The target is a multiubiquitin domain-containing protein from Actinomycetes, and the sequence shown may be just one of its domains. The binder is an antibody Fv with a heavy and a light chain.

Target: MTATASTVKGKPNTVINIHINDEHYKVTRGAMTGAELAQLAGVPVGNQLFLEVPGAGDDRPIAPAETVELKSGMRFYDVPVGNLG

Starting antibody: VH: QVQLKESGPGLVAPSQSLSITCTVSGLSSNLRLMNWVRQPPGKGLEWLGMILPDGKKLYNSTLKSRLSISKDNSKSQIFLKMNSLQTIDDARYYCVRNAPSTFIFQYWGQGTLVTVSA VL: QAVVTQESALTTSPGETVTLTCRSSTGAVTTSNEANWVQEKPDHLFTGLIGATSIRSPGVPARFSGSLIGDKAALTITGAQTEDEAIYFCALAIDKQFVFGGGTKLTVL

Modelled complex:
């Protein structure tokens, strides 16, 4: 239990462990936008972020304004779309 | 370790279709950033097309009307189909995977030689 | 469609610095073109050297570097070695496709 001193944002003390470009990040937020995830990992502006999807499906593109509900074990990577997007 | 292996027909008659399969092993994720590239004998590389991580396909615009790229993630296979072959299409055909963040053409198959002969 | 142009051949000597260039018919090469460099050695041995203009593939020797110089992408080999004798292709992302250059045959004598 927290000692009644809630976090600045009232966030539970749950740590969510994710990877972006194979680097580990610990976050305490339950959701982040694609832009926030990109900023966290220093992804260049304009690169397309993807979430790895387990199984036989294709990976999910994450738009900058799209809110992603985070779960531990999620893996993200970027693709420099430049003139391919 | 990632390995790519192309399997194709070798010989194709003029005006017929080419089908090549690339089998991928050693991947821990879905097929993504897969390309087809060809090299005519004694000449340079020509990019044919690719599949992006979300399944979107891009094609060499000068060849697009004759090309189809598809994949089967469950079989770890990528397919190239090209219609209306002529002798100009003689080449070694490669499947190639880019690295995600940099687009380095990182993994190459050994290539499969295709000859268009009467 | 876009044409990507490279020197057809260059000759250098062991220990010398040599720069290969890669030009686009559509205009100045920028980081959005995702310049790539690929080495071909005999019997169809392809090695991806550089992507995203300047990022070296793991295991590629530090003597290889990628950059933009003026309106072109460039591959510089600082202190060329005899095993660097090869054909070097650049590829540029242009208009929703990659376009390879014609390749530069580098001779090291």
């Amino acid at each position: 239990m927290t000692a009644t001193a809630s976090t600045v944002k009232g966030k539970p003390n749950t740590v969510i462990n994710i990877h972006i470009n194979d680097e580990h990040y610990k976050v305490t937020r339950g959701a982040m936008t694609g832009a926030e995830l990109a900023q966290l990992a220093g992804v260049p502006v304009g690169n397309q972020l993807f979430l790895e999807v387990p199984g036989a499906g294709d990976d999910r593109p994450i738009a900058p304004a799209e809110t992603v509900e985070l779960k531990s074990g999620m893996r993200f990577y970027d693709v420099p779309v430049g003139n391919l997007g | 370790q990632v390995q790519l292996k192309e399997s194709g027909p070798g010989l194709v008659a003029p005006s017929q279709s080419l089908s090549i399969t690339c089998t991928v092993s050693g991947l821990s994720s879905n097929l993504r950033l897969m390309n087809w590239v060809r090299q005519p004998p004694g000449k340079g590389l020509e990019w044919l097309g690719m599949i992006l991580p979300d399944g979107k396909k891009l094609y060499n615009s000068t060849l697009k009307s004759r090309l189809s790229i598809s994949k089967d993630n469950s079989k770890s296979q990528i397919f190239l189909k090209m219609n209306s072959l002529q002798t100009i299409d003689d080449a070694r055909y490669y499947c190639v995977r880019n690295a995600p963040s940099t687009f380095i053409f990182q993994y190459w198959g050994q290539g499969t030689l295709v000859t268009v002969s009467a | 469609q876009a044409v990507v142009t490279q020197e057809s051949a260059l000759t250098t000597s062991p220990g010398e610095t040599v720069t290969l260039t890669c030009r686009s018919s559509t205009g100045a090469v920028t980081t959005s073109n995702e310049a790539n460099w690929v080495q071909e050695k005999p019997d169809h041995l392809f090695t991806g050297l550089i992507g995203a203009t300047s990022i070296r593939s793991p295991g590629v020797p530090a003597r290889f570097s990628g950059s933009l110089i003026g309106d072109k992408a460039a591959l510089t080999i600082t202190g060329a070695q005899t095993e660097d004798e090869a054909i070097y292709f650049c590829a540029l992302a242009i208009d929703k496709q990659f376009v390879f250059g014609g390749g530069t045959k580098l001779t090291v004598l």

The site combines strand residues F50 and Y77 to V79 with neighbouring loops, including an acidic stretch from E52 to D59 and the segment from P80 to L84. Numbering is sequential along each chain. Antibody residues are marked heavy or light, and all others belong to the target.

Every structure and binding effect here is computed, not measured. Each mutant is compared with the parent sequence, the best design up to that point.

## Mutant 1

Heavy S29 has no steady contact, light E34 lies against P80, and light F98 against L84. What follows from S to E at heavy position 29, E to L at light 34, and F to Y at light 98?

Result: The modelled interaction gets stronger, and this becomes the parent sequence. Light L34 reaches G82 and L84 as well as P80, light Y98 keeps L84, and heavy E29 only grazes E52. Leucine plausibly suits this nonpolar patch better than glutamate, though no mutation is tested alone.

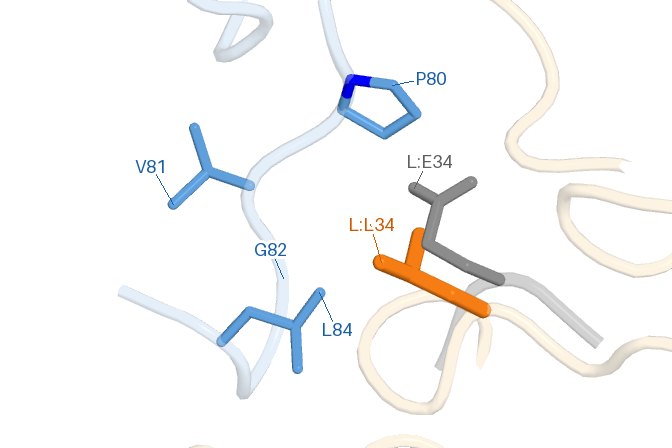
Light E34L near P80, G82 and L84, with the old side chain gray, the new one orange and target residues blue. Here and below, any dashes link polar atoms that lie close in one sampled model; the text counts only contacts that most of the models share.

## Mutant 2

Heavy N30 hydrogen-bonds to the backbone of V53, G55 and G57, heavy D54 rests on F50 and P61, and light S32 shares a backbone bond with N83. How do N to S at heavy position 30, D to Y at heavy 54, and S to Q at light 32 fare?

Result: A large predicted loss. Heavy S30 lacks the asparagine's bonds, while heavy Y54 and light Q32 keep their partners and the glutamine adds G82. The contacts do not single out a cause.

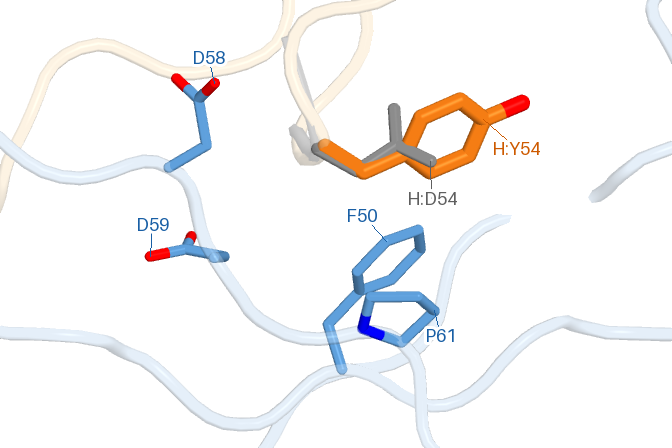
Heavy D54Y with F50, D58, D59 and P61.

## Mutant 3

Heavy R32 forms salt bridges with E52 and D59 and leans on Y77. Heavy L58 and light A93 touch L84, and the alanine's backbone bonds to N83. What about R to I at heavy position 32, L to I at heavy 58, and A to I at light 93?

Result: The modelled interaction weakens. All three isoleucines find something to pack against, but both salt bridges and the light 93 hydrogen bond disappear. Removing a positive charge beside two acids is a likely cost.

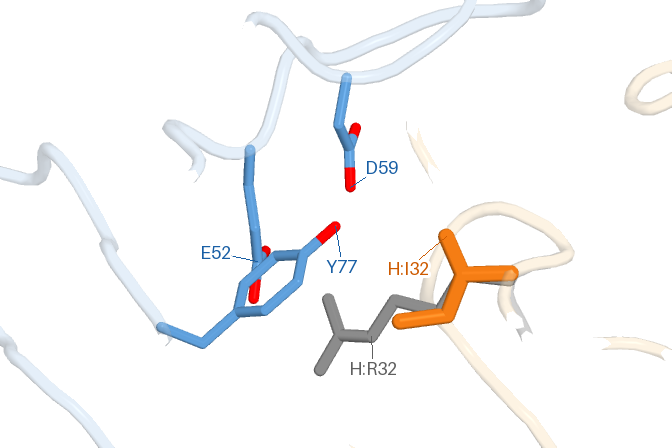
Heavy R32I with E52, D59 and Y77.

## Mutant 4

Heavy N30 bonds to the acidic loop's backbone, heavy T102 brushes P80, and light I55 has no steady contact. What comes of N to S at heavy position 30, T to D at heavy 102, and I to N at light 55?

Result: A predicted gain makes this the parent sequence. Heavy S30 now hydrogen-bonds to D59, and the other new residues make no steady contact. Heavy N73 gains a bond to D58, while heavy S101 loses one to N21. Serine's hydroxyl may suit the carboxylate, and its presence here suggests it was not the sole problem in mutant 2.

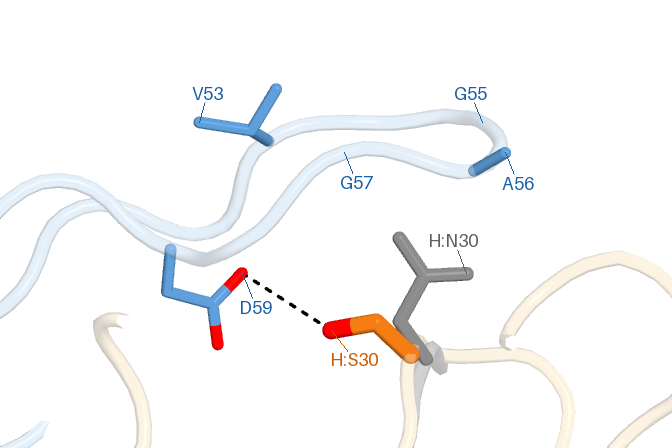
Heavy N30S with V53, G55, G57 and D59.

## Mutant 5

Heavy L33 touches V79, heavy N98 has no steady partner, and light K96 bonds backbone to backbone with N83. What happens with L to I at heavy position 33, N to I at heavy 98, and K to G at light 96?

Result: The modelled interaction strengthens, and all three mutations join the parent sequence. Contacts at these positions are unchanged, so they do not explain the gain. Elsewhere, heavy S30 adds packing and a backbone bond with E52, heavy R32 loses its bridge to D59, and heavy E29 nears the like-charged D22.

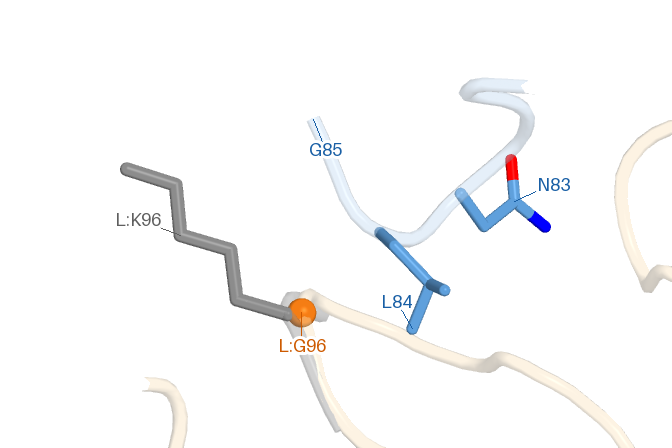
Light K96G with N83, L84 and G85.

## Mutant 6

Heavy L58 touches L84, heavy F103 covers V79, P80 and L84, and light S32 meets G82 and N83. What is the effect of L to V at heavy position 58, F to V at heavy 103, and S to F at light 32?

Result: The predicted loss is large. The antibody binds in a different modelled pose, with heavy V58 on V81 and N83, light F32 on G42, V43 and P44, and heavy V103 without steady contact. Valine is probably too small to replace the ring across the nonpolar patch.

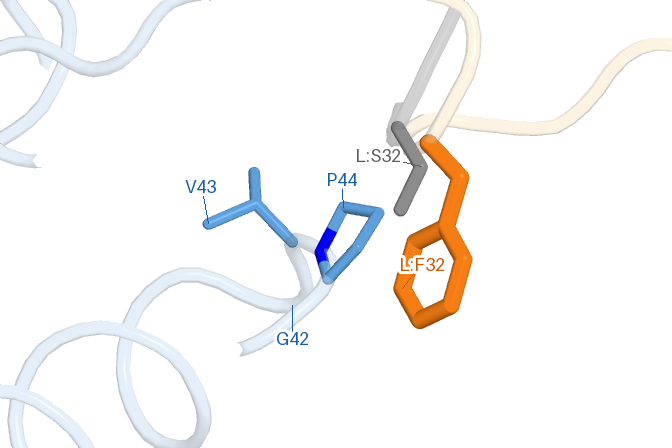
Light S32F with G42, V43 and P44, the old binder laid onto the new pose.

## Mutant 7

Heavy S30 engages E52 and D59, heavy R32 bridges to E52 and leans on Y77 near R75, and light L34 spans P80, G82 and L84. Where do S to G at heavy position 30, R to K at heavy 32, and L to Y at light 34 lead?

Result: The modelled interaction gets much weaker. Heavy K32 bridges to both E52 and D59 but leaves Y77, heavy G30 has just a backbone bond to G55, and light Y34 retains only P80. Charge pairing apparently cannot make up for the other losses.

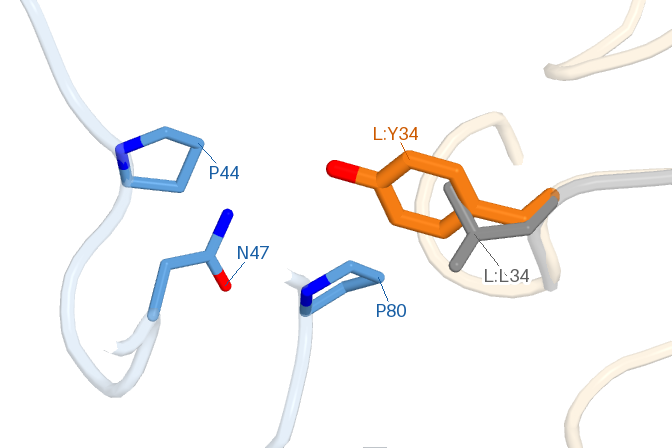
Light L34Y with P44, N47 and P80, the old binder laid onto the new pose.

## Mutant 8

Heavy P53 nestles against F50, D59 and Y77 and bonds to the D59 backbone. Heavy D54 rests on F50 and P61, and heavy G55 skims D58. What do P to F at position 53, D to E at 54, and G to Q at 55, all heavy, produce?

Result: A large predicted loss. Heavy F53 lies on Q48, F50 and P61, giving up Y77 and the backbone bond. Heavy E54 bonds to D58 through its backbone but brings like charges together, and heavy Q55 has no steady contact. The compact original turn probably fits better.

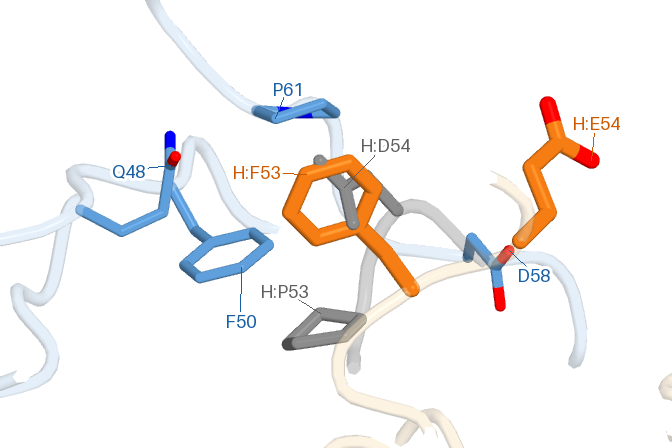
Heavy P53F and D54E with Q48, F50, D58 and P61, the old binder laid onto the new pose.

## Mutant 9

Heavy S30 holds E52 and D59, heavy P53 meets F50, D59 and Y77, and heavy G55 skims D58. How does the heavy chain respond to S to H at position 30, P to Y at 53, and G to Y at 55?

Result: Much weaker, in the model. Heavy H30 preserves the serine's bonds and heavy Y55 stays marginal, but heavy Y53 keeps only F50. As in mutant 8, an aromatic ring seems a poor substitute for proline.

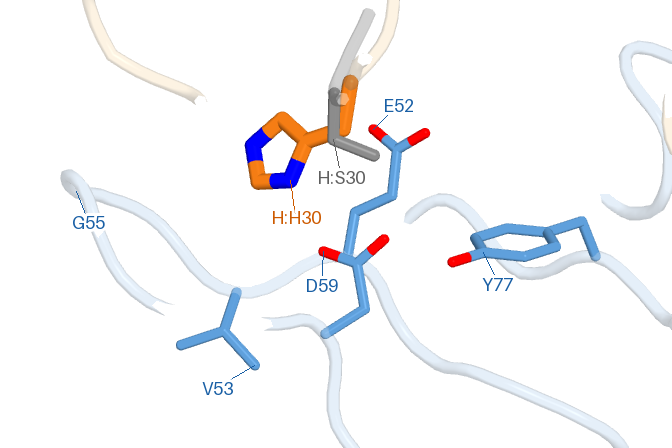
Heavy S30H with E52, D59 and Y77.

## Mutant 10

Heavy S30 bonds to E52 and D59, heavy I33 touches V79, and heavy P100 touches Y77. What results from S to Y at heavy position 30, I to F at heavy 33, and P to L at heavy 100?

Result: The modelled interaction gets weaker. Heavy F33 and L100 keep their partners, but heavy Y30 has none, and heavy F103 slips off V79. The lost bonds and possible crowding at V79 may both contribute.

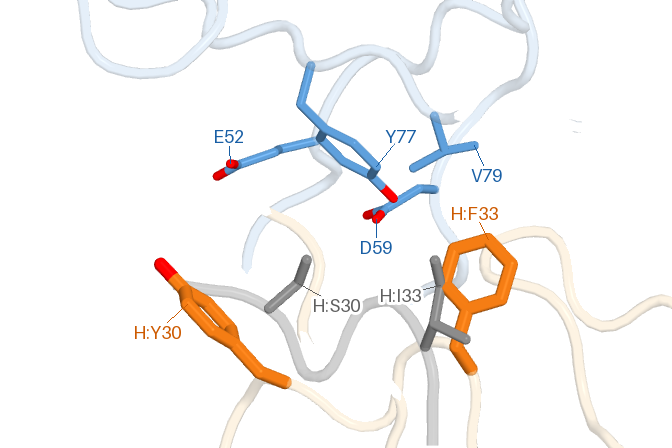
Heavy S30Y and I33F with E52, D59, Y77 and V79.

## Mutant 11

Heavy R32 engages E52 and Y77, light N33 grazes N83, and light A93 meets N83 and L84. What follows from R to P at heavy position 32, N to Y at light 33, and A to P at light 93?

Result: A large predicted loss, with no reliable pose from which to read contacts. Proline lacks both a charge and a backbone NH, and it restricts loop shape, so either proline could be responsible.

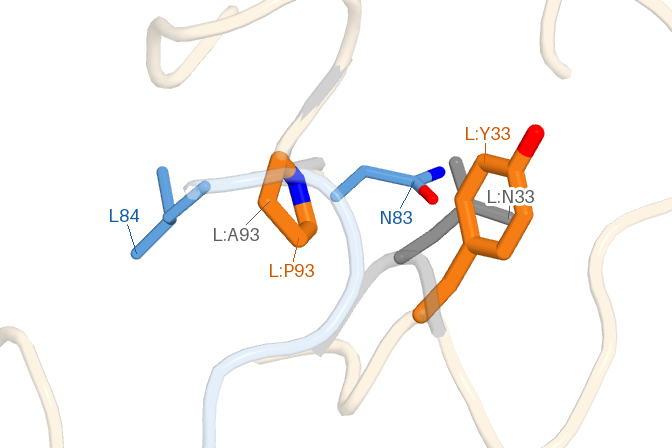
Light A93P and N33Y with N83 and L84, the mutant laid onto the earlier design's pose.

## Mutant 12

Heavy E29 sits near D22, heavy R32 pairs with E52 and touches Y77, and heavy G55 skims D58. How do E to I at position 29, R to S at 32, and G to T at 55, all heavy, fare?

Result: The modelled interaction weakens sharply, and the placement of the antibody is uncertain. Losing the arginine's charge and reach may outweigh any relief of repulsion at D22, but there are no trustworthy contacts to check.

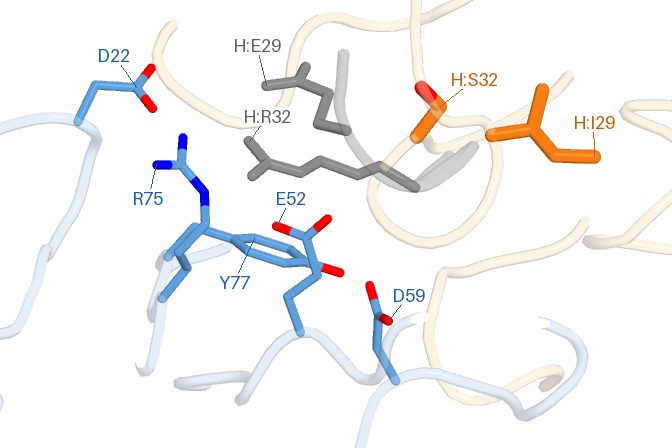
Heavy R32S and E29I with D22, E52, D59 and Y77, the mutant laid onto the earlier design's pose.

## Mutant 13

Heavy S30 bonds to E52 and D59, heavy I33 touches V79, and heavy D54 rests on F50 and P61. What about S to A at heavy position 30, I to L at heavy 33, and D to S at heavy 54?

Result: These bring a large predicted loss. Heavy A30 and L33 lack steady contacts, and heavy S54 keeps only P61. Leucine does reach V79 in the starting antibody, so its detachment probably depends on the surrounding mutations.

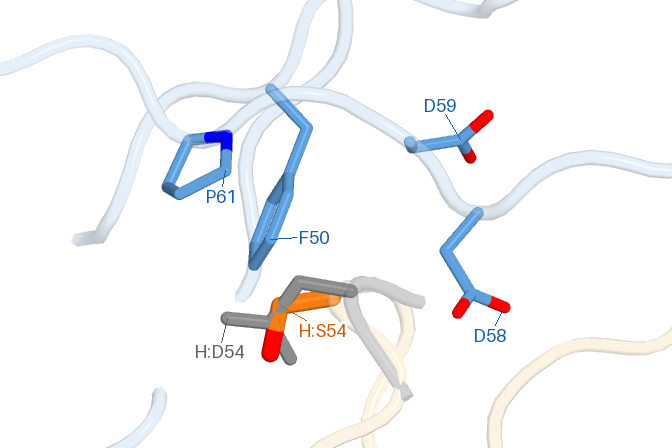
Heavy D54S with F50, D59 and P61.

## Mutant 14

Heavy S30 faces E52 and D59, heavy I33 lies on V79, and heavy P100 on Y77. What happens with S to R at heavy position 30, I to K at heavy 33, and P to W at heavy 100?

Result: The modelled interaction gets far weaker. Heavy R30 bridges to both acids, and heavy K33 and W100 retain their partners, yet heavy M50 leaves L84 and heavy P53 stops packing against D59. A charge against nonpolar V79 and the added bulk are plausible costs.

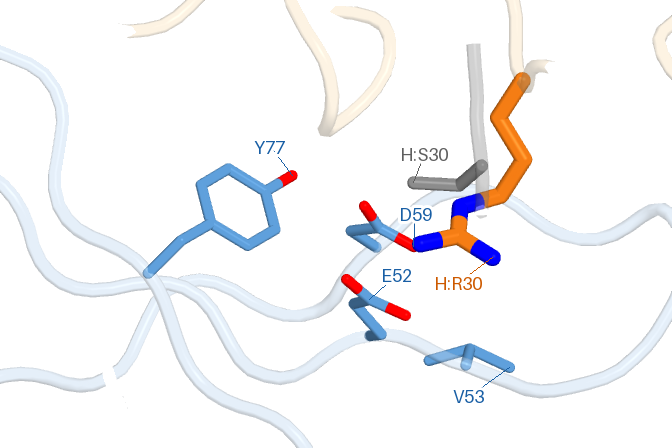
Heavy S30R with E52, D59 and Y77.

## Mutant 15

Heavy S30 holds E52 and D59, light L34 spans P80, G82 and L84, and light G96 bonds to the N83 backbone. What comes of S to G at heavy position 30, L to Y at light 34, and G to K at light 96?

Result: The predicted loss is large, and the pose shifts. Heavy G30 bonds to G55 instead, light Y34 keeps only P80 and adds a bond to N47, and light K96 trades N83 for L84. Mutant 7 shares the first two mutations, which casts suspicion on that pair.

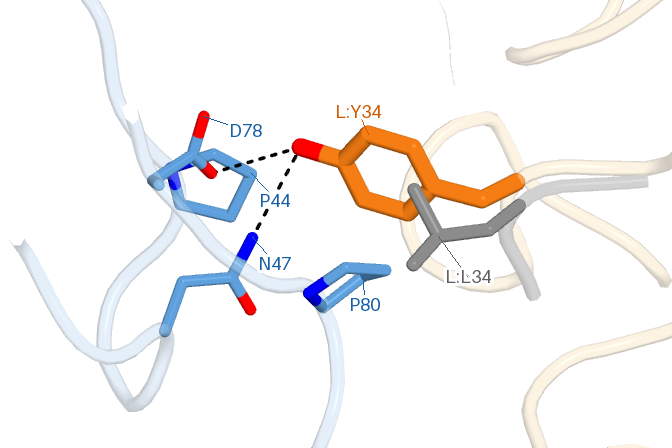
Light L34Y with P44, N47 and P80, the old binder laid onto the new pose.

## Mutant 16

Heavy S30 engages E52 and D59, heavy L58 touches L84, and light A93 meets N83 and L84. Where do S to R at heavy position 30, L to W at heavy 58, and A to E at light 93 lead?

Result: To a much weaker modelled interaction. Heavy R30 bridges to D59, heavy W58 keeps L84, and light E93 bonds to N83. However, both light E93 and heavy F103 are off L84, suggesting that new polar bonds do not repay the lost nonpolar packing.

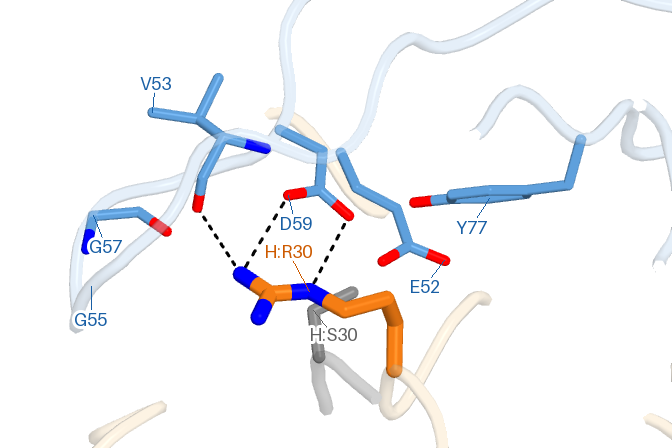
Heavy S30R with E52, V53 and D59.

## Mutant 17

Heavy P53 meets F50, D59 and Y77, heavy F103 covers V79, P80 and L84, and light G96 bonds to N83. What do P to K at heavy position 53, F to W at heavy 103, and G to S at light 96 produce?

Result: A large predicted loss, with no dependable pose. Two closely packed residues grow at once and may no longer fit, though contacts cannot confirm this.

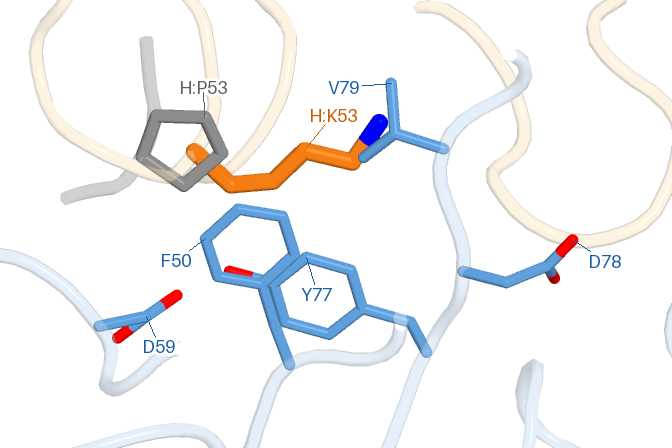
Heavy P53K with F50, D59 and Y77, shown in close-up.

## What the target favors

Mutant 5 is the best design, with a confidently modelled interface and a large predicted gain over the start. It also carries the mutations of mutants 1 and 4.

Final antibody: VH: QVQLKESGPGLVAPSQSLSITCTVSGLSESLRIMNWVRQPPGKGLEWLGMILPDGKKLYNSTLKSRLSISKDNSKSQIFLKMNSLQTIDDARYYCVRIAPSDFIFQYWGQGTLVTVSA VL: QAVVTQESALTTSPGETVTLTCRSSTGAVTTSNLANWVQEKPDHLFTGLIGATSNRSPGVPARFSGSLIGDKAALTITGAQTEDEAIYFCALAIDGQYVFGGGTKLTVL

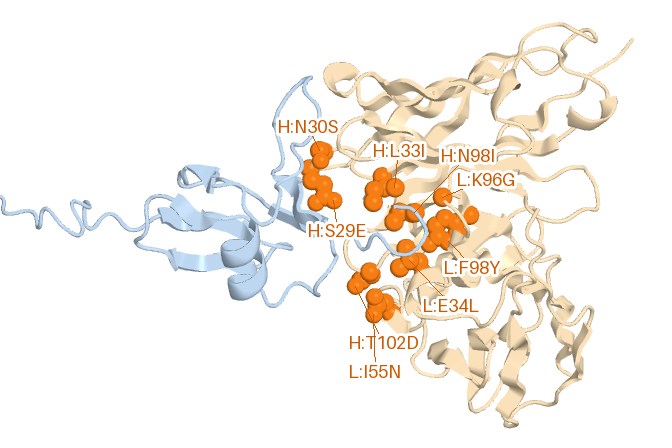
The final complex, with the target pale blue, the antibody pale orange and side chains that differ from the start as orange spheres.

Because mutations come in groups, individual preferences remain inferences. Over V79, P80 and L84, the predictions favor fitted nonpolar side chains: heavy I33, M50, L58 and F103, with light L34 and the ring of light Y98. Around N83, they favor small residues that make backbone bonds, namely light S32, A93 and G96.

At the acidic loop, they favor a small hydroxyl at heavy 30 and an arginine at heavy 32 that reaches both E52 and Y77, supported by heavy K71 and N73 at D58. Compact heavy P53, D54 and P100 cover the aromatic surface of F50 and Y77.

The predictions argue against replacing heavy R32 or P53, resizing heavy F103, putting tyrosine at light 34, or adding salt bridges at the expense of the packing around L84.